Q: A histidine in one of the target's loops meets a cluster of side chains from this antibody's heavy chain. The target is an isochorismatase-like domain-containing protein from Bacillales, possibly just one domain of it.

Target sequence: MQRKTALLVIDVQVGIVEGPEIGPVFQKEDVLQTIKKLISTARSQSIPVVYVQDLDVAAQDSAEFQIHPEIAPLSDELVIRKKATDAFQLTELHKELQAREINHLAVVGCKTEYCVDTTCRRATTLGYDVTLVADAHSTTGNDVLSAERIIAHHNALLHGLDNVSGFVMVRHSGENVFEPTHDQYR

Starting antibody Fv: VH: EVKLEESGAELVRPGASVTLSCAASGYVSGIIYMHWVKQPPVGGLEWIGTLDLHRGLIAYNQNFKGRATLTADKSSSTAYMELRSLTSEDSAVYYCTRGVLYLGLIEPDEERYYWGQGTSVTVSS VL: DIQMTQSPSSLSASLGGKVTITCQSSQDIGTSVGWYQHKPGKGPRLLIHYASTRQPDIPSRFSGSGSGRDYSFSISNLEPEDTATYYCLQDNIDLWTFGAGTKLELK

Backbone model:
């Protein structure tokens, strides 16, 4: 099967990245620069970049709601707005990806244990292969785990997560994450 | 300190099978990949396959698919490669190497791959 | 399958000089190129990862560059210990592919 990839940029919004209310995410400068490099690479290879924006982050006319200016979408790049943790739930994301014949997602964004986790898992049940970029997602801590441990835990947990028609591979941003490796492991 | 201990030299007959082992020791934080590489007496290095110790995922070079089998014992951090239906063209030094996918945002300033010393396999009648 | 075309196949150079080895991939592999040194009786040693990142304790006289399809590796201020065979490796696609190697000898 020939794989077609999109880069899925989940909820990299000012309010989450910078805080102070629902952020800042752990190592925000490093993760932003990694995502920025991935977006630049995707564009240079004509890989579609699809943004997801969570309506629950802040009022839509606020600065906090905006996709972070360091990674602003181009005018022809798709932006999907969601209310659910799952970026597919009650959105046009699946239809838009199918229209572009996308069957592999490179996933980056925020937060690791919320929208990134949920969307990765849902994508595999919908038949997508997923590459989660290990160094391109982040979160905040909670009363149980630090942000750093949450990130490491999810990289370990999600790697190889298999829903039969699709599974997750965790890979580093230094690889060509837009060329899927999944078929080599089938 | 990370160390790879490979099994000893093998002398085998054509048509037989051989199983090589590679034991990793030392602390590792991350997803461990074990790679196998062939160095024939003449010619360059050739990748055989990769085994992911975390989930047991395996990828093979097409030239070895069906003849090589990669396995692992997670509890001992030991990888195995069985090579079947040996011919004289399989006489070579076989290396294992360990790669690690770091689980955090910033990779440590550490060696990416650690290599064994190699296991010599000689196939002769 | 991805092909890695490495050149030259051999080099002879003077101590204190500089050499450059190139690899070209058959498709875009980003920066997923490693450069290895291989000496008889020893396992390969990774010198450069991600096309340009030196591994720990690798002298700055070893350098790499490139992205996409074209990569180069250089050794400056050549020392006698640099006599070895050098390989590029693409590891971006699950099929690792080594270049054919470059034998370096010092006069």
């Amino acid at each position: 099967m020939q794989r077609k990839t999109a880069l899925l940029v989940i909820d990299v919004q000012v309010g989450i990245v910078e805080g102070p209310e629902i952020g800042p995410v752990f190592q925000k400068e490093d993760v932003l620069q990694t995502i920025k490099k991935l977006i630049s690479t995707a564009r240079s290879q004509s890989i579609p970049v699809v943004y997801v924006q969570d309506l629950d982050v802040a009022a839509q006319d606020s600065a906090e709601f905006q996709i972070h200016p360091e990674i602003a979408p181009l005018s022809d790049e798709l932006v999907i707005r969601k209310k659910a943790t799952d970026a597919f739930q009650l959105t046009e994301l699946h239809k838009e990806l199918q229209a572009r014949e996308i069957n592999h997602l490179a996933v980056v964004g925020c937060k690791t244990e919320y929208c990134v986790d949920t969307t990765c898992r849902r994508a595999t049940t919908l038949g997508y292969d997923v590459t989660l970029v290990a160094d391109a997602h982040s979160t905040t801590g909670n009363d149980v785990l630090s942000a750093e441990r949450i990130i490491a835990h999810h990289n370990a947990l999600l790697h190889g997560l298999d829903n039969v028609s699709g599974f997750v591979m965790v890979r580093h941003s230094g690889e060509n994450v837009f060329e899927p490796t999944h078929d080599q492991y089938r | 300190e990370v160390k790879l201990e490979e099994s000893g030299a093998e002398l085998v007959r054509p048509g037989a099978s051989v199983t090589l082992s590679c034991a990793a020791s030392g602390y590792v934080s991350g997803i461990i990949y074990m790679h196998w590489v062939k160095q024939p007496p003449v010619g360059g290095l050739e990748w055989i396959g990769t085994l992911d110790l975390h989930r047991g995922l395996i990828a093979y070079n097409q030239n070895f698919k069906g003849r090589a089998t990669l396995t692992a014992d997670k509890s001992s951090s030991t990888a195995y490669m069985e090579l079947r239906s040996l011919t004289s063209e399989d006489s070579a030094v076989y290396y294992c190497t360990r790669g690690v996918l770091y689980l955090g945002l910033i990779e440590p300033d550490e060696e990416r791959y650690y290599w064994g010393q190699g296991t010599s396999v000689t196939v002769s009648s | 399958d991805i092909q890695m075309t490495q050149s030259p196949s051999s080099l002879s150079a003077s101590l204190g000089g500089k050499v450059t080895i190139t690899c070209q991939s058959s498709q875009d592999i980003g920066t997923s190129v490693g450069w290895y040194q291989h000496k008889p009786g020893k396992g390969p040693r990774l010198l450069i990862h991600y096309a340009s990142t030196r591994q720990p304790d690798i002298p700055s006289r070893f350098s790499g560059s490139g992205s996409g399809r074209d990569y180069s590796f250089s050794i400056s201020n050549l020392e006698p210990e640099d006599t070895a065979t050098y390989y590029c490796l693409q590891d971006n696609i699950d099929l690792w592919t080594f270049g054919a190697g470059t034998k370096l000898e010092l006069k």

How should I read the comparisons?

A: Every structure and outcome here comes from prediction, and nothing about binding has been measured. HC and LC mark the antibody's heavy and light chains, and residues with neither label, like that histidine, His159, are the target's. Numbering runs sequentially along each chain. Each variant makes one swap in the current lead and is compared with it.

Q: What does leucine in place of HC His54, in CDR-H2, do?

A: It comes out ahead in the prediction and becomes the current lead. The histidine packs against Ala156 and His159 and hydrogen-bonds to the Ala156 backbone. Leucine keeps the packing, while neighbouring HC Arg55 takes over bonding to that backbone. A nonpolar side chain probably suits this spot when a neighbour can meet the polar need.

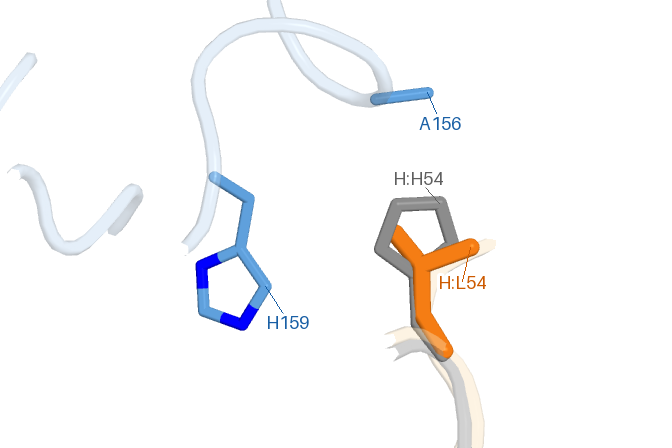
Leucine (orange) in place of HC His54 (gray), with target residues Ala156 and His159 (blue). Each close-up shows one of several predicted models, with close polar atoms joined by dashes; the text counts only contacts that most of the models share.

Q: And asparagine in place of LC Tyr50, in CDR-L2?

A: Predicted binding is weaker. Tyrosine hydrogen-bonds to His172 and rests against it and Gly174, whereas asparagine makes no lasting contact with the target. It seems too short to bridge the gap.

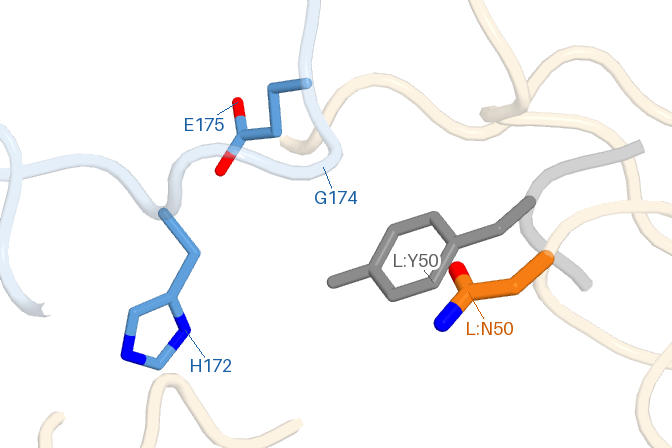
Asparagine in place of LC Tyr50, with target His172, Gly174 and Glu175.

Q: Back in CDR-H2, what about tyrosine in place of HC Arg55?

A: Predicted affinity decreases sharply. Arginine hydrogen-bonds to the backbone at Ala156, Leu157 and His159. Tyrosine still leans on His159, but of those bonds keeps only the one to Ala156. Arginine's guanidinium group can serve several carbonyl oxygens at once, which a lone hydroxyl cannot, and that likely explains the drop.

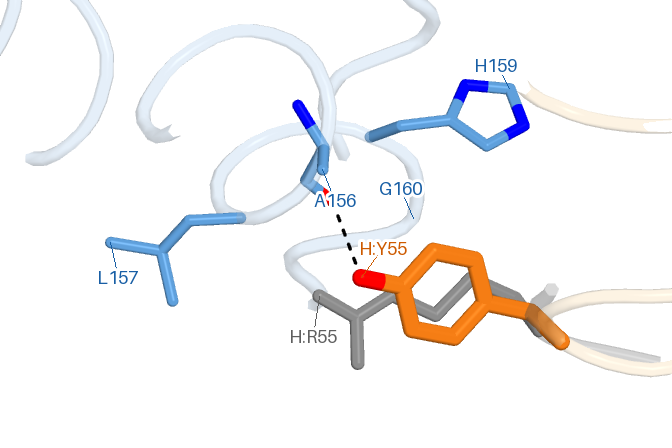
Tyrosine in place of HC Arg55, with target Ala156, Leu157, His159 and Gly160.

Q: How does glycine in place of LC Asp94, in CDR-L3, fare?

A: The swap is predicted to stabilize the complex, and it is carried forward. Aspartate hydrogen-bonds to and packs against Tyr185, but lies near the similarly negative Glu175. Glycine only grazes Tyr185, while LC Ile93 gains contact with Met169. Relief from charge repulsion, together with extra room or backbone freedom, may outweigh the lost bond.

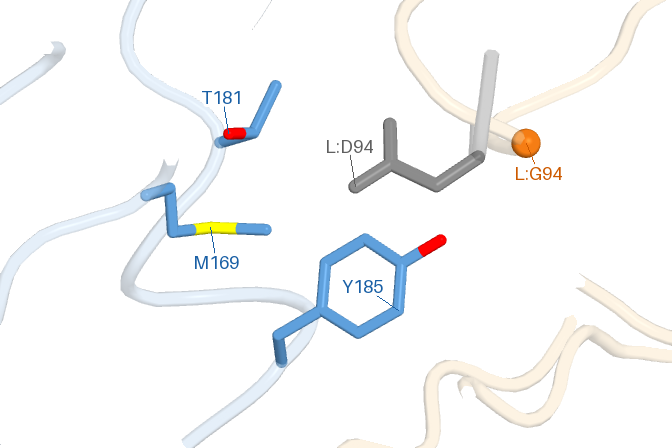
Glycine in place of LC Asp94, with target Met169, Thr181 and Tyr185.

Q: What happens with aspartate in place of LC Thr31, in CDR-L1?

A: Predicted affinity holds about level, so threonine stays. Where threonine brushes Gly174, aspartate packs against it, makes a backbone hydrogen bond with it and forms a salt bridge with Lys37. Meanwhile LC Ile93 loses Met169 and LC Leu95 loses Tyr185, which may cancel the gains.

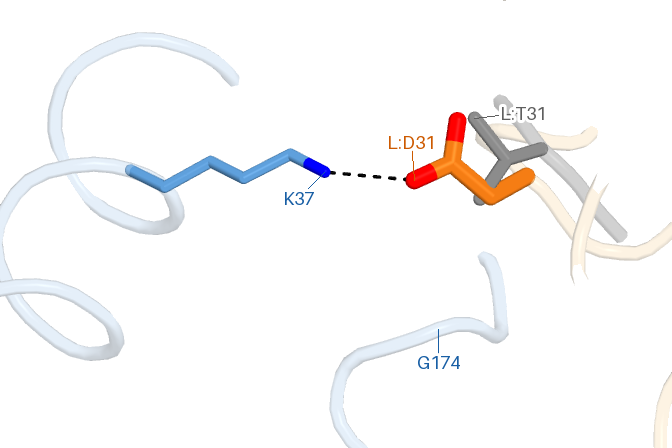
Aspartate in place of LC Thr31, with target Lys37 and Gly174.

Q: And valine in place of LC Ile93, in CDR-L3?

A: The prediction hardly moves, and the current lead stands. The shorter valine gives up Met169 but retains the packing on Arg171 and Thr181 and the backbone hydrogen bonds to Glu175 and Tyr185. Isoleucine's extra carbon appears dispensable.

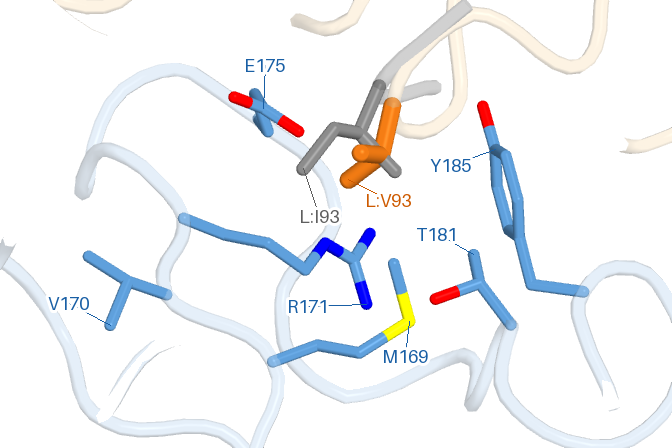
Valine in place of LC Ile93, with target Met169, Arg171, Glu175, Thr181 and Tyr185.

Q: Next door, what about glutamine in place of LC Asn92?

A: Predicted affinity increases, making this variant the current lead. Asparagine hydrogen-bonds to Arg171 and touches Thr181. Glutamine instead bonds to the backbone of Asn176 and Glu179 and packs against Asn176 and Pro180. The added methylene plausibly lets the same amide group reach a better set of partners along this target loop.

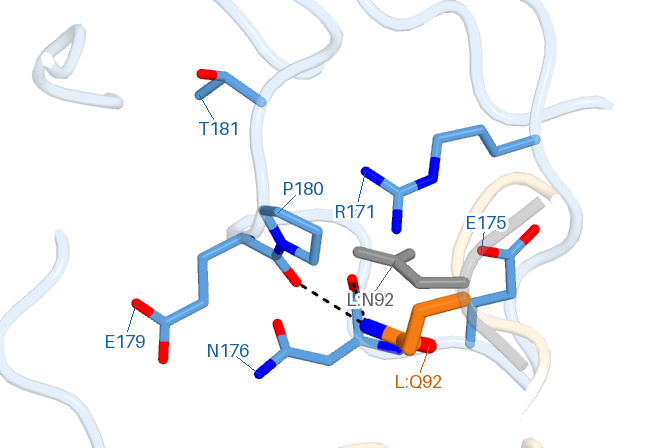
Glutamine in place of LC Asn92, with target Arg171, Asn176, Glu179, Pro180 and Thr181.

Q: What does tryptophan in place of LC Tyr50 give?

A: Predicted binding is much the same, and tyrosine is kept. In the current lead tyrosine packs only on His172. Tryptophan extends to Gly174 and Glu175 too, though HC Leu101 loses Arg171. Alongside the asparagine variant, this suggests that either large aromatic ring will serve.

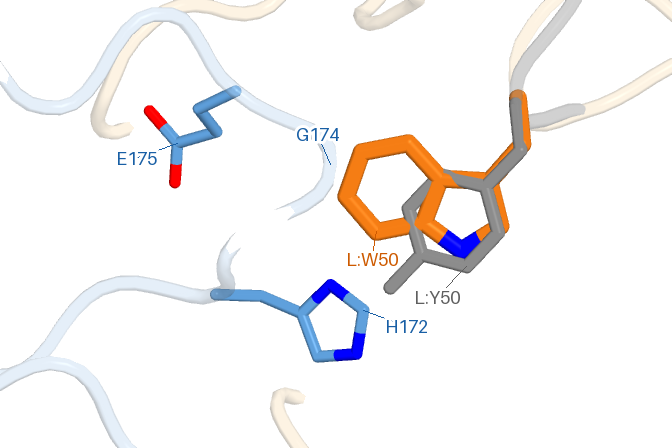
Tryptophan in place of LC Tyr50, with target His172, Gly174 and Glu175.

Q: How about threonine in place of LC Asp28, in CDR-L1?

A: It comes out about even in the prediction and is not adopted. Both residues bond to Asn176 through their backbone. Threonine adds side-chain hydrogen bonds to Gln45 and Asn176, and the contacts don't reveal why these bring no benefit.

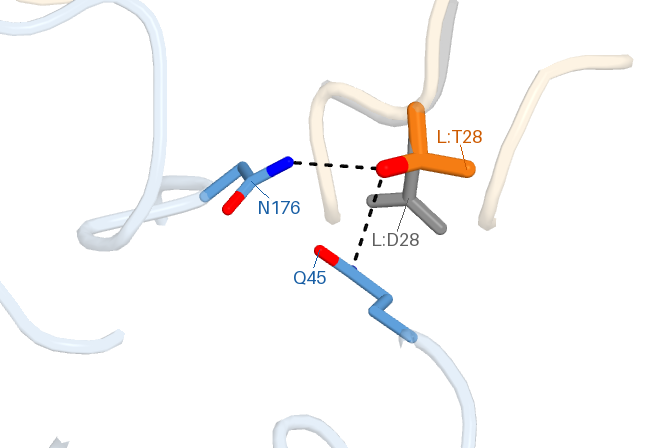
Threonine in place of LC Asp28, with target Gln45 and Asn176.

Q: And proline in place of LC Asp28?

A: Predicted stability is essentially unchanged, so aspartate remains. The backbone bond to Asn176 survives. Proline has no amide hydrogen to donate, so that bond presumably uses the antibody's carbonyl oxygen.

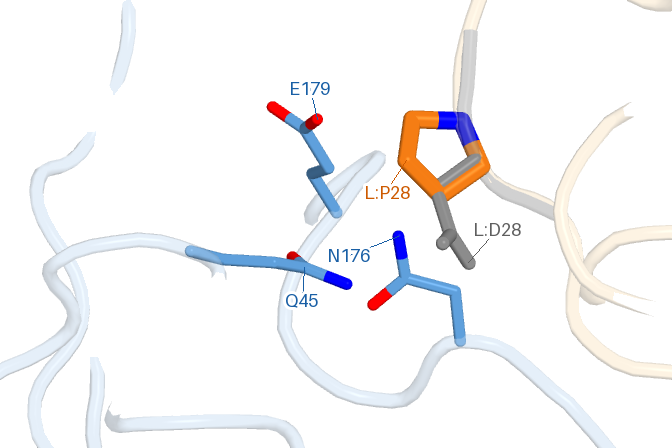
Proline in place of LC Asp28, with target Gln45, Asn176 and Glu179.

Q: What about proline in place of LC Ile93?

A: This variant comes out behind in the prediction. In the current lead, isoleucine packs against Arg171, His182 and Tyr185, and its backbone bonds to Glu175 and Tyr185. Proline loses all of that and merely rests on Glu175, although LC Gly94 picks up a bond to Tyr185. Since valine is tolerated, proline's missing amide hydrogen and constrained backbone are the likely trouble.

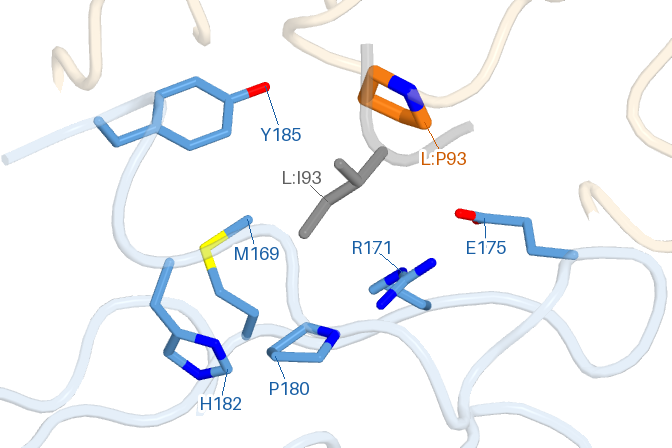
Proline in place of LC Ile93, with target Arg171, Glu175, His182 and Tyr185.

Q: And methionine in place of LC Gly94?

A: It is predicted to destabilize the complex. Like glycine, methionine scarcely meets Tyr185, so its bulk earns nothing there. Elsewhere LC Gln92 loses Pro180, HC Leu57 loses Phe167 and HC Ala59 loses Gln184. Being uncharged is apparently not enough, and glycine's smallness or flexibility may help the neighbours settle.

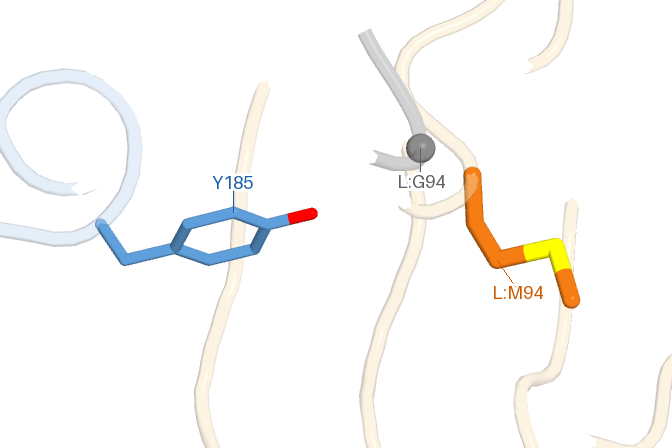
Methionine in place of LC Gly94, with target Tyr185.

Q: In CDR-H1, what does isoleucine in place of HC Tyr33 do?

A: Predicted affinity stays roughly where it is, and the swap is set aside. In the current lead, tyrosine only skims His159, Met169, Val170 and Tyr185, and isoleucine has no persistent contact. Nearby contacts reshuffle, but there seems to be little to lose here.

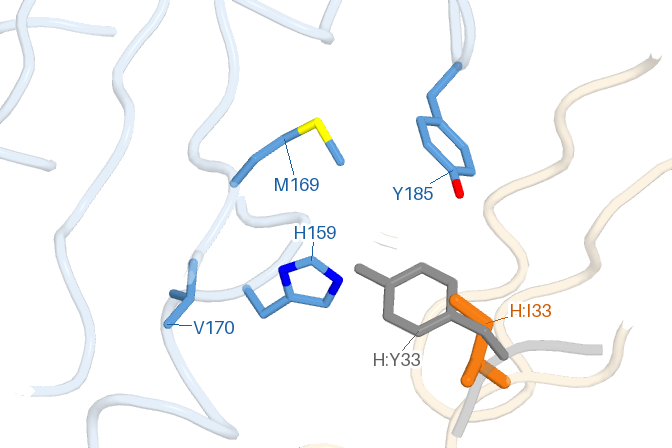
Isoleucine in place of HC Tyr33, with target His159, Met169, Val170 and Tyr185.

Q: What about threonine in place of HC Leu103, in CDR-H3?

A: The prediction shows no real difference, and leucine stays. Both pack against Ala152, Asn155 and Ala156 on a target helix, with a backbone hydrogen bond to Asn155. The placement of the main chain may matter more than the size of the side chain.

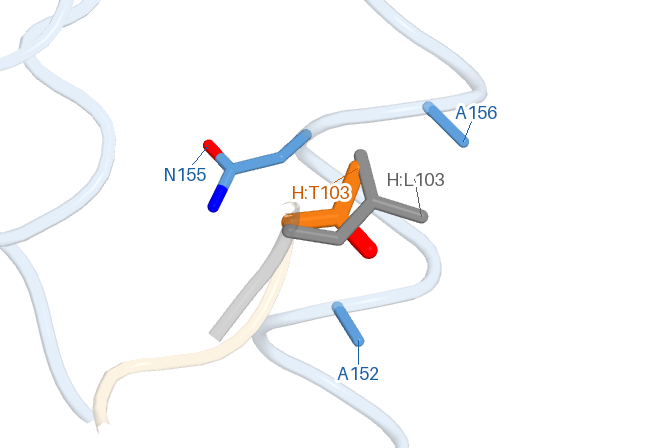
Threonine in place of HC Leu103, with target Ala152, Asn155 and Ala156.

Q: And asparagine in place of LC Asp28?

A: It roughly ties with the current lead in the prediction and is not kept. The charge goes, and the backbone bond to Asn176 persists. As with threonine and proline, the side chain seems to count for little.

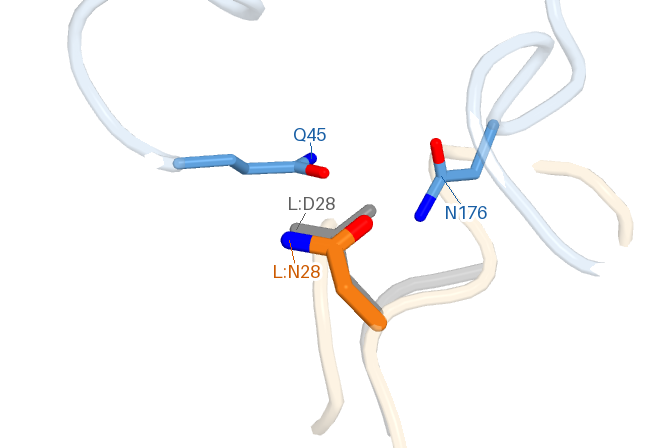
Asparagine in place of LC Asp28, with target Gln45 and Asn176.

Q: How does tryptophan in place of HC Leu57, in CDR-H2, fare?

A: Predicted binding is weaker. Leucine lies against Phe167, Met169 and Tyr185, and tryptophan keeps these and adds Gly160. However, HC Leu54 loses its packing on Ala156, and HC Arg55 loses its bond to that residue's backbone. The large ring probably nudges the loop out of position.

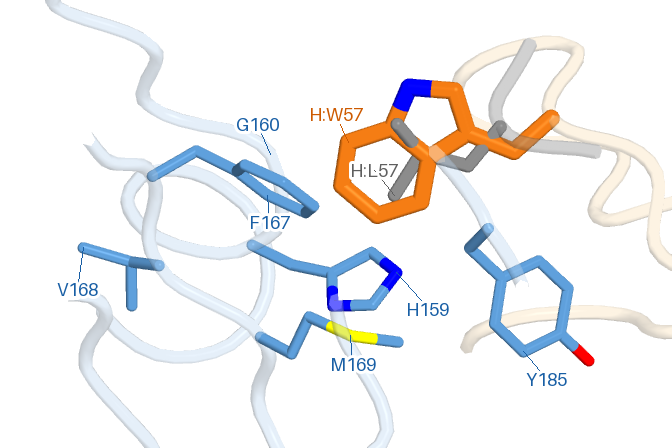
Tryptophan in place of HC Leu57, with target Gly160, Phe167, Met169 and Tyr185.

Q: Which design is best overall?

A: The one with leucine in place of HC His54, glycine in place of LC Asp94 and glutamine in place of LC Asn92. It comes out far ahead of the start in the prediction, with a confidently modelled interface.

Its sequence: VH: EVKLEESGAELVRPGASVTLSCAASGYVSGIIYMHWVKQPPVGGLEWIGTLDLLRGLIAYNQNFKGRATLTADKSSSTAYMELRSLTSEDSAVYYCTRGVLYLGLIEPDEERYYWGQGTSVTVSS VL: DIQMTQSPSSLSASLGGKVTITCQSSQDIGTSVGWYQHKPGKGPRLLIHYASTRQPDIPSRFSGSGSGRDYSFSISNLEPEDTATYYCLQDQIGLWTFGAGTKLELK

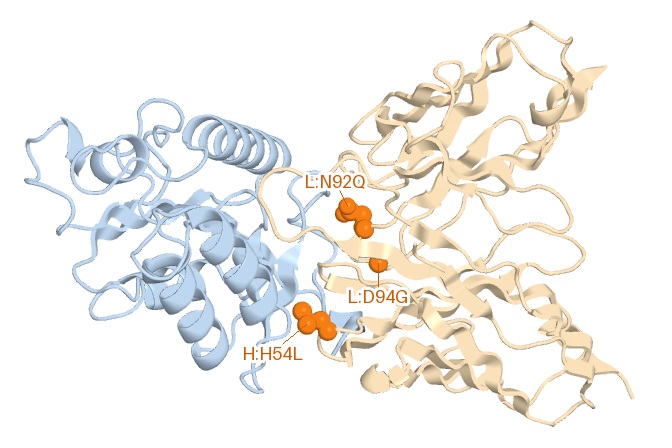
The whole final complex, with the target pale blue, the antibody pale orange and the side chains that differ from the start as orange spheres.

Q: So what does this target want from a binder?

A: Around Ala156 to His159, the predictions favor arginine at HC 55 to bond with the target's backbone, flanked by leucine at HC 54 and a moderately sized hydrophobic residue at HC 57 against Phe167, Met169 and Tyr185. HC Asp52 also bonds to His159, and HC Leu101 and HC Leu105 add packing, though no variant probes these.

On the light chain, they favor an aromatic ring at LC 50 against His172, glutamine at LC 92 reaching the backbone of Asn176 and Glu179, isoleucine or valine at LC 93, and glycine at LC 94. LC 28, LC 31, HC 33 and HC 103 tolerate the swaps tried.

They argue against tyrosine at HC 55, tryptophan at HC 57, a short polar residue at LC 50, proline at LC 93, and negative charge or bulk at LC 94. Added contacts, even a salt bridge, do not by themselves mean stronger predicted binding.